User: The target is the Wzt C-terminal domain-containing protein from Planctomycetota.

Target sequence: MDVTENNDNADNVTQKPTPTVLSINICDNIIRDEITKKVSLIGLFSAIRANNFPCTHPLLHVHVALTNGHGKYQTDIRFLNLADDKPIAGMRGPLLFQNPLQVVELNVCWQQLRFEKPGEYVVQVICDGVPIGERKFIVIGPQQDMPPTSGTDAK

Starting minibinder: GLRPIAWALDGGRPVLASIDGTDPDDLDDDDNLVAAIVLTRDGDRLIATIRVYLDDDLDEDNAFVYTAVIESEDEIEDAVEEALERYRERRRRR

Folding the sequences together gives this model.
């Protein structure tokens, strides 16, 4: 029964590289031009303001562009509340790169996405179980402590 | 092959999920099916309401609906596969 490996080391075990995230964007709408087939992201935002909680956001699009992939990956997009790391929504799907120079785009839209609390949230992109990129956004309440007026840039 | 599966917890509703650049040679007979999942918390468990419909049929209210009890979002993929099998069985009997 023993087995296995003894040693290994010939070379290191070859690892399939992960793709590179070129962009993650959150917006009101995505429009594809019927003639040029180019995509426009309309109404990019990084904050949602609500007077009452739980709140719902009527329409939210996520657009992700990836490159440097080698073959097939199981790809996930996860929305997480950073306070408790609990996911509130997600997408999973197959991703195929025909060659490493190809740029592949993922698009997902949610209606009435529900946010239980104000605070920091993140959209996370995962390939084959490995987180490869993320984009933070903030949900701001009517009386919550907001970032200083010098902007939301928290570095 | 695999197809996009989108989900939302506590009443959010995924509407559209797509991956551009998918190789059409990876599609099987049922790859035109879409599964949209709404998760509702029920105590310590989640109730997954899975709607299966054709990707060119925009009427989600006429979709095949399958309900499963799961413990976390990690079980969504298995629940979707069960829903698809039940859809395929229903389609074959008709």
């Amino acid at each position: 029964m023993d087995v296995t490996e003894n040693n290994d080391n010939a070379d290191n075990v070859t690892q399939k590289p992960t793709p590179t995230v070129l962009s993650i964007n959150i917006c009101d709408n995505i429009i594809r031009d019927e003639i040029t087939k180019k995509v426009s992201l309309i109404g990019l935002f990084s904050a949602i303001r609500a007077n009452n909680f739980p709140c719902t956001h009527p329409l939210l699009h996520v657009h992700v562009a990836l490159t440097n992939g080698h073959g097939k990956y199981q790809t996930d997009i996860r929305f997480l509340n950073l306070a408790d790391d609990k996911p509130i929504a997600g997408m999973r799907g197959p991703l195929l790169f025909q060659n490493p120079l190809q740029v592949v785009e993922l698009n997902v839209c949610w209606q009435q996405l529900r946010f239980e609390k104000p605070g920091e949230y993140v959209v996370q992109v995962i390939c084959d179980g490995v987180p490869i990129g993320e984009r933070k956004f903030i949900v701001i309440g009517p009386q919550q402590d907001m970032p200083p007026t010098s902007g939301t840039d928290a570095k | 092959g695999l197809r996009p599966i989108a989900w939302a917890l506590d009443g959010g509703r995924p509407v559209l999920a797509s991956i551009d650049g998918t190789d059409p040679d990876d599609l099987d007979d049922d790859d035109n099916l879409v599964a949209a999942i709404v998760l509702t918390r029920d105590g310590d468990r989640l109730i997954a309401t899975i709607r299966v419909y054709l990707d060119d049929d925009l009427d989600e209210d006429n979709a095949f609906v399958y309900t499963a009890v799961i413990e976390s979002e990690d079980e969504i993929e298995d629940a979707v596969e069960e829903a698809l099998e039940r859809y395929r069985e229903r389609r074959r009997r008709r």

Expert: All structures and effects discussed here come from computation, not from experiment.

User: If W7A and L9Q go into the binder, is the complex predicted to be more or less stable?

Expert: Much less stable, with no reliable predicted pose. In the parent, W7 and L9 sit on the binder's first strand, and W7 covers target P87 through G90 while L9 rests against target I88. Removing the large ring and adding a polar group probably undermines this packing, though their separate effects are unknown.

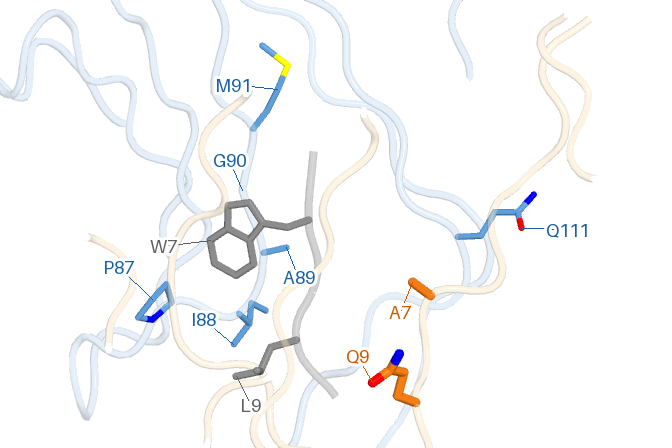
W7A and L9Q overlaid on the parent's pose near target P87 through M91, with old side chains gray, new ones orange and target residues blue. Dashes in these pictures mark polar contacts in a single prediction; a bond that most other predictions lack is treated as absent in the text.

User: Where does the R3L, D20L variant stand relative to the parent?

Expert: Ahead in predicted binding, so it becomes the parent. Position 3 only grazes target R92 and P94 either way. D20, on the second strand, loses a salt bridge to target R32 and a backbone hydrogen bond to target E105, and L20 finds no stable contact. Removing the acid beside E105 may relieve repulsion, but neither mutation is tested alone.

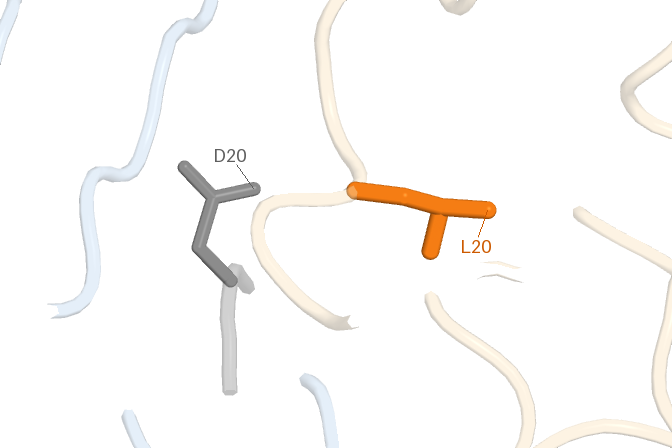
D20L, with the old binder overlaid on the new pose and no target residue close enough to draw.

User: Are P4F and A17F likely to hurt the interaction?

Expert: No, they are predicted to help, and both carry forward. F4 keeps the proline's contact with target P94 and adds G93. A17 has no consistent contact in the parent, whereas F17 reaches target M91, L106 and V108. The rings plausibly cover exposed hydrophobic surface, and replacing proline may also suit the strand.

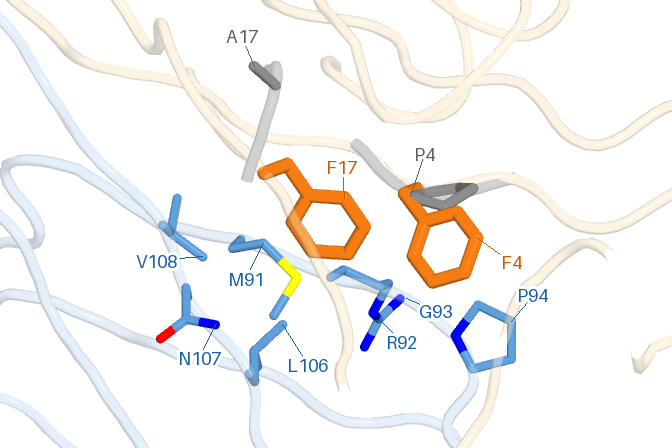
P4F and A17F beside target M91, G93, P94, L106 and V108.

User: Summarise the binding consequence of F4W, A6R and L9Q.

Expert: Sharply reduced predicted binding, and the pose becomes uncertain. These first-strand positions normally meet target G93 and P94, M91, and I88, respectively. Extra bulk, a charge against methionine or a polar group beside isoleucine could each be responsible. L9Q also features in the first trial, which makes it a suspect.

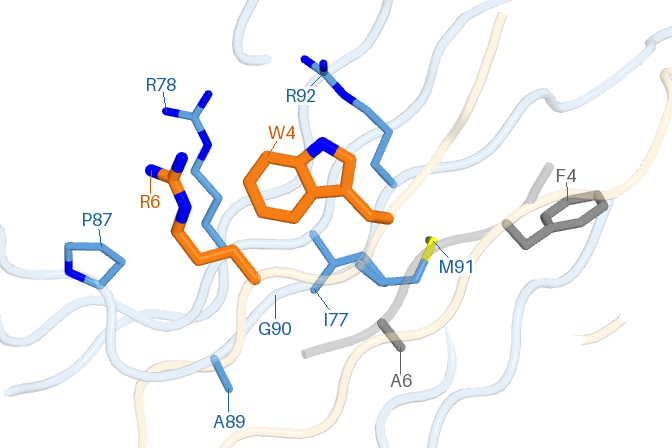
F4W and A6R overlaid on the parent's pose near target G90, M91 and R92.

User: Do W7Y, L20N and T22V make the modelled complex more or less stable?

Expert: Less stable. Y7 keeps the hydrogen bonds to target G90 and W110 but no longer reaches P87 or I88. N20 gives up the packing against target R32 and V39 that L20 makes in this parent. V22, in a loop, lacks the hydroxyl that bonds to the backbone of target L96. Any of these losses could matter.

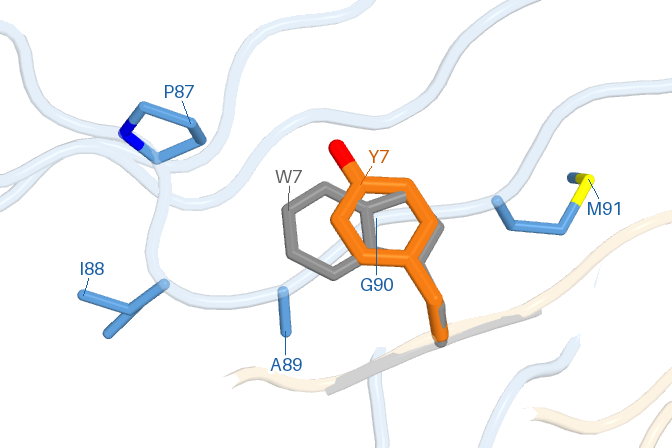
W7Y beside target P87 through M91.

User: How does the I5V, R13L variant compare with the parent?

Expert: It is predicted to fall far behind, and the contacts explain little of that. Position 5 keeps its backbone hydrogen bond with target R92, as does position 13 with target Q111. The only loss is indirect, between binder F17 and target L106.

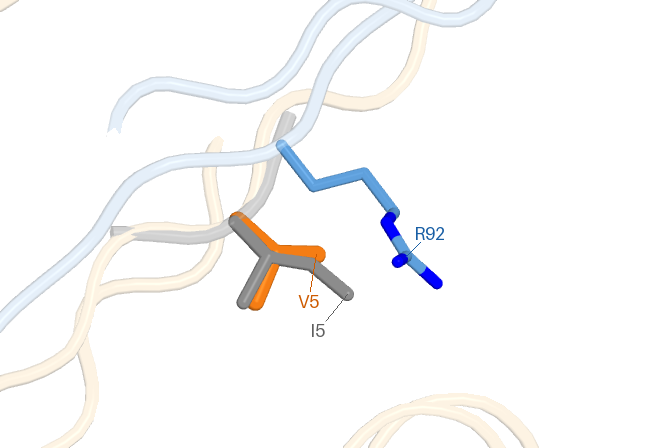
I5V beside target R92.

User: Are G12T and E77I likely to hurt binding?

Expert: Yes, the predicted damage is large. T12, in the loop between the first two strands, gains packing and hydrogen bonds around target Q112 to R114, which glycine hardly engages. But I77, on the helix, cannot keep the salt bridge to target R92, and binder A6 and P14 lose their packing. The missing charge or a strained turn may outweigh the new contacts.

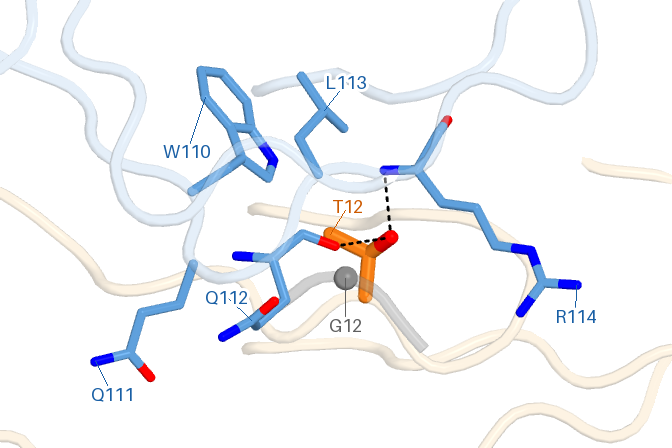
G12T beside target W110 through R114.

User: What is the binding consequence of I5E?

Expert: Predicted binding is reduced. E5 keeps the backbone bond to target R92 and now lies against that residue, but forms no salt bridge. Binder F4 shifts from target P94 toward M91 and L106, while binder F17 loses L106. The mutation seems to disturb the neighbouring hydrophobic packing.

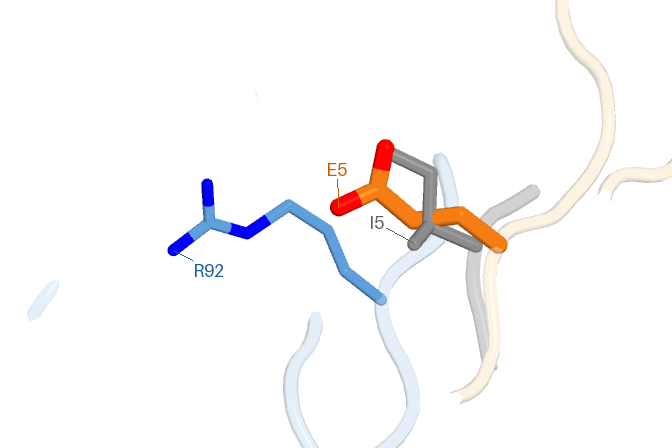
I5E beside target R92.

User: With A6L, should the complex be more or less stable?

Expert: More stable in the prediction, and A6L joins the parent. Alanine touches only target M91, while leucine also reaches V108. Binder F17 gives up V108, but binder I19 gains target L106 and binder L16 gains target N107. This single mutation suggests that the hydrophobic patch has room for a longer side chain.

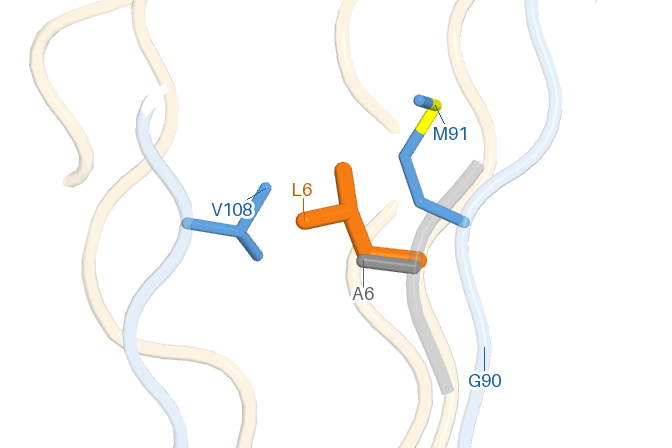
A6L beside target G90, M91 and V108.

User: Where does the L6F, V15Q variant stand?

Expert: Behind the parent in predicted binding. F6 meets the same target residues as leucine, M91 and V108. Q15 trades packing on target C109 and Q111 for a hydrogen bond to Q111. Binder F17 gains contacts, but binder L16 loses its hold on target N107 and C109, so the second strand may sit less well.

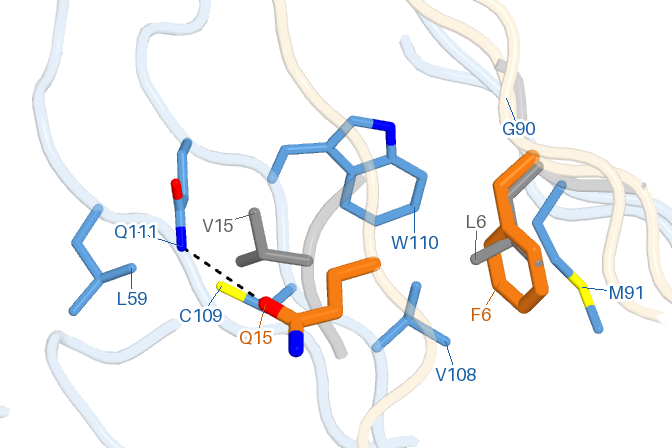
V15Q and L6F beside target M91, V108, C109 and Q111.

User: Are L9A, R13L and L16F likely to weaken the interaction?

Expert: Yes, they are predicted to weaken it. A9 and L13 keep their backbone bonds with target I88 and Q111. F16 holds target C109 but loses N107, and binder L20 comes away from target R32. The ring may fit poorly, although R13L also appears in an earlier weaker variant.

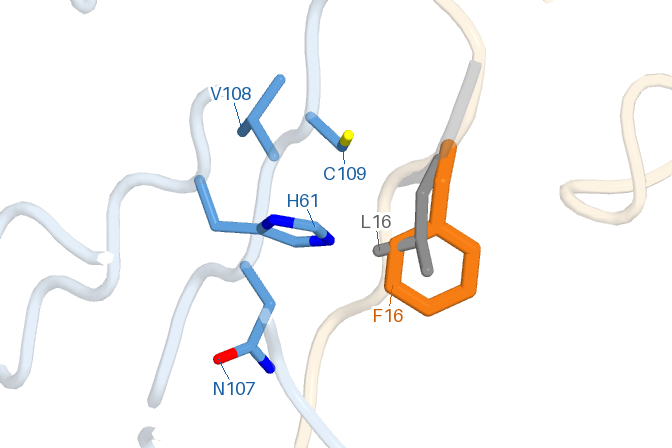
L16F beside target H61, N107, V108 and C109.

User: Summarise the effect of R13Y and G21V on binding.

Expert: Greatly reduced predicted binding. Y13 loses the backbone bond with target Q111, and V21 loses glycine's faint contact with target Q102 through V104. Binder L16, I19 and T22 shed contacts too. With a mutation at each end, the second strand appears to loosen, perhaps because the loop needs glycine's flexibility.

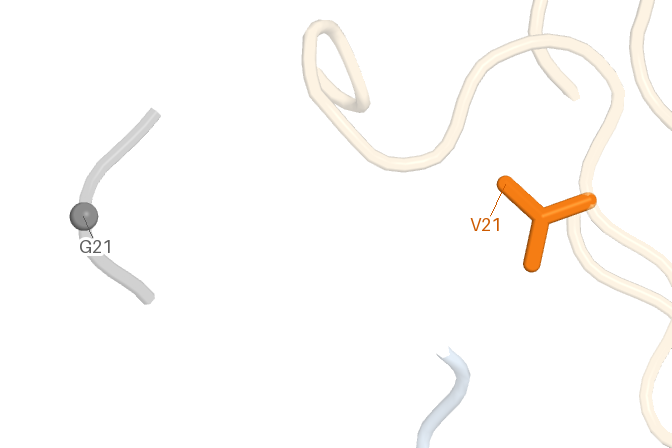
G21V, with the old binder overlaid on the new pose and no target residue near enough to show.

User: Do L6Y and L16M leave the complex more or less stable?

Expert: Less stable, by prediction. Y6 still meets target M91 and V108, and M16 still meets target N107 and C109, so the contacts do not account for it. Both variants with an aromatic residue at position 6 trail leucine, though each carries another mutation.

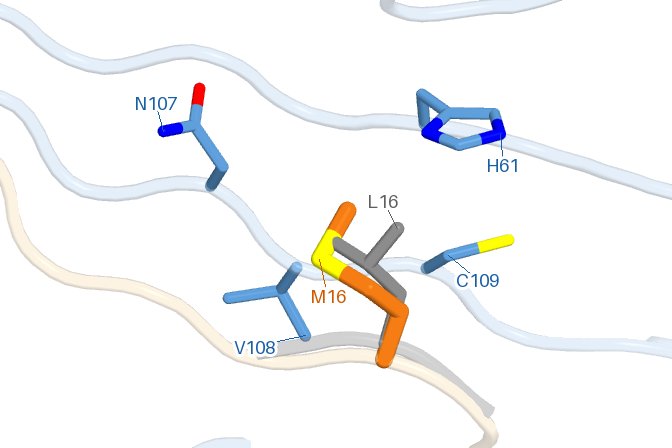
L16M beside target H61, N107, V108 and C109.

User: How does the L6A, L16I variant rank against the parent?

Expert: Behind it in predicted binding. A6 loses target V108, undoing an earlier gain, and I16 keeps target C109 but loses N107. Binder V15 and T22 also lose contacts. Since the return to alanine could explain the drop, isoleucine's own effect is unclear.

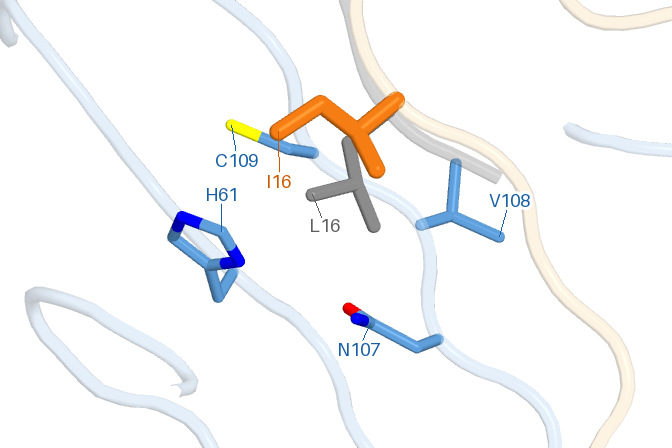
L16I beside target H61, N107, V108 and C109.

User: Is W7D likely to hurt the interaction?

Expert: Yes, severely in the prediction, which no longer settles on a trustworthy pose. A small, charged aspartate cannot replace the broad ring lying across target P87 through G90. This isolates position 7 as important and agrees with the weaker variants containing alanine or tyrosine there.

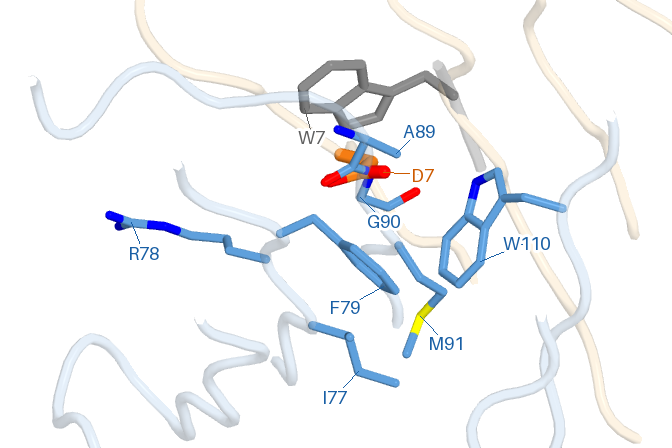
W7D overlaid on the parent's pose near target A89, G90, M91 and W110.

User: What does L9E do to binding?

Expert: It greatly reduces predicted binding. E9 keeps the backbone bond with target I88 and even packs against it, so no lost contact explains the result. Placing a charge against that hydrophobic residue is probably costly, consistent with the poor showing of both variants carrying polar L9Q.

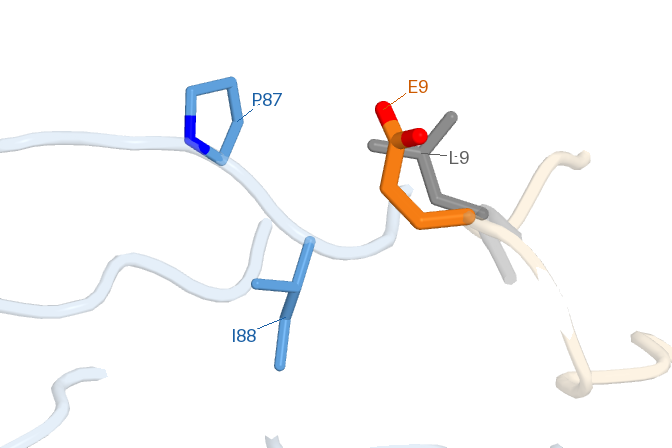
L9E beside target P87 and I88.

User: With L9V and V15A, is the complex more or less stable?

Expert: About equally stable in the prediction, so the parent stays. V9 packs against target I88, A15 still touches target C109 and Q111, and both keep their backbone bonds. Smaller nonpolar side chains seem acceptable here, at least together.

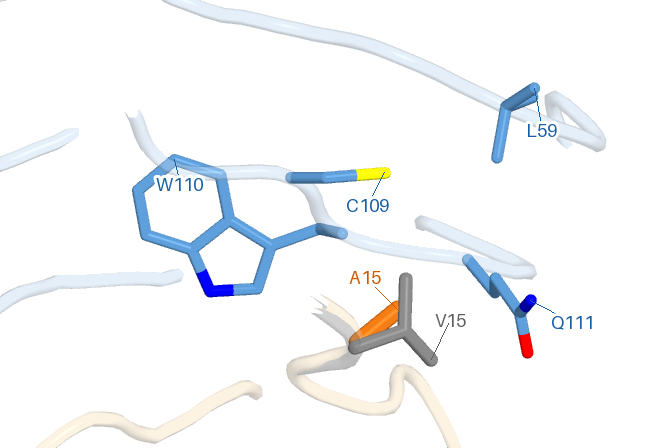
V15A beside target L59, C109, W110 and Q111.

User: Where does the L2M, D25H, D26A variant stand relative to the parent?

Expert: Ahead in predicted binding, and these mutations are kept. M2 rests on target P94 as leucine does, and position 25 has no lasting contact either way. D26 only brushes target L96, whereas A26 packs against target Q98. Binder D23 gains a hydrogen bond to Q98, and binder L27 reaches target K72. Losing the acids may let this loop settle closer, though no single mutation can be credited.

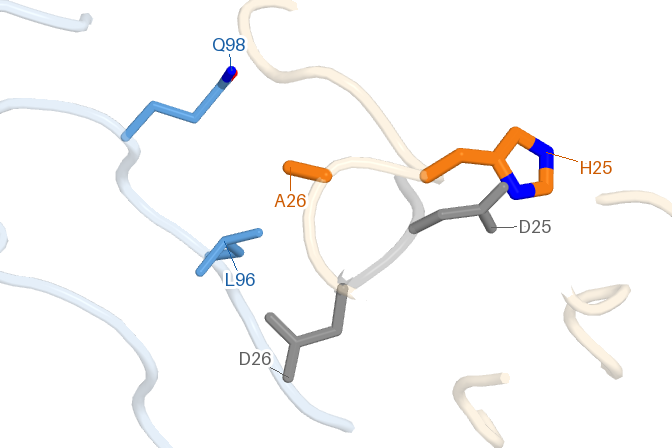
D26A and D25H near target L96 and Q98, with the old binder overlaid on the new pose.

User: Which design is best overall?

Expert: That last variant, which combines L2M, R3L, P4F, A6L, A17F, D20L, D25H and D26A. Its predicted binding is far better than the starting design's, and its interface is modelled with confidence.

Final sequence: GMLFILWALDGGRPVLFSILGTDPHALDDDDNLVAAIVLTRDGDRLIATIRVYLDDDLDEDNAFVYTAVIESEDEIEDAVEEALERYRERRRRR

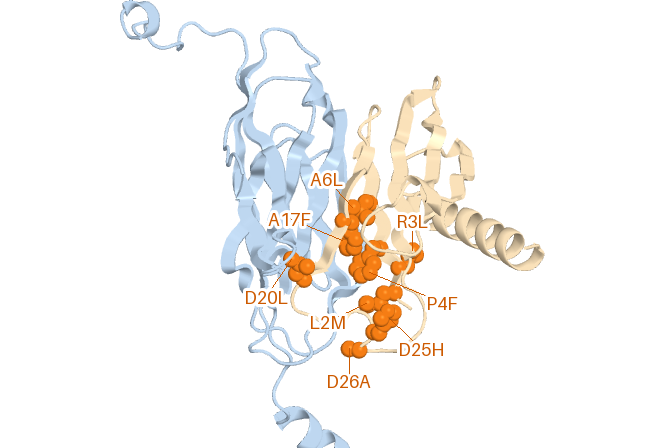
The final complex, with the target pale blue, the binder pale orange and side chains that differ from the start as orange spheres.

User: What does this target want from a binder?

Expert: The predictions favor two binder strands paired by backbone hydrogen bonds with target I88 to R92 and E105 to Q111, with nonpolar side chains covering the surface between them. The clearest preferences, supported by single mutations, are tryptophan at binder position 7 across target P87 through G90, leucine at 6 against target M91 and V108, and a nonpolar residue at 9 beside target I88. Glutamate at 5 or 9 and aspartate at 7 are disfavored.

With less certainty, because the mutations come in groups, they favor phenylalanine at binder position 4 by target P94 and at 17 by target M91, L106 and V108. They also favor leucine at 16 and 20, a small nonpolar residue at 15, and fewer acids in the loop near target Q98. Binder T22's hydrogen bond to target L96 and binder E77's salt bridge to target R92 look worth keeping, as do the binder's R13 and loop glycines G12 and G21. Aromatic or charged residues at position 6 appear only in variants predicted to be weaker.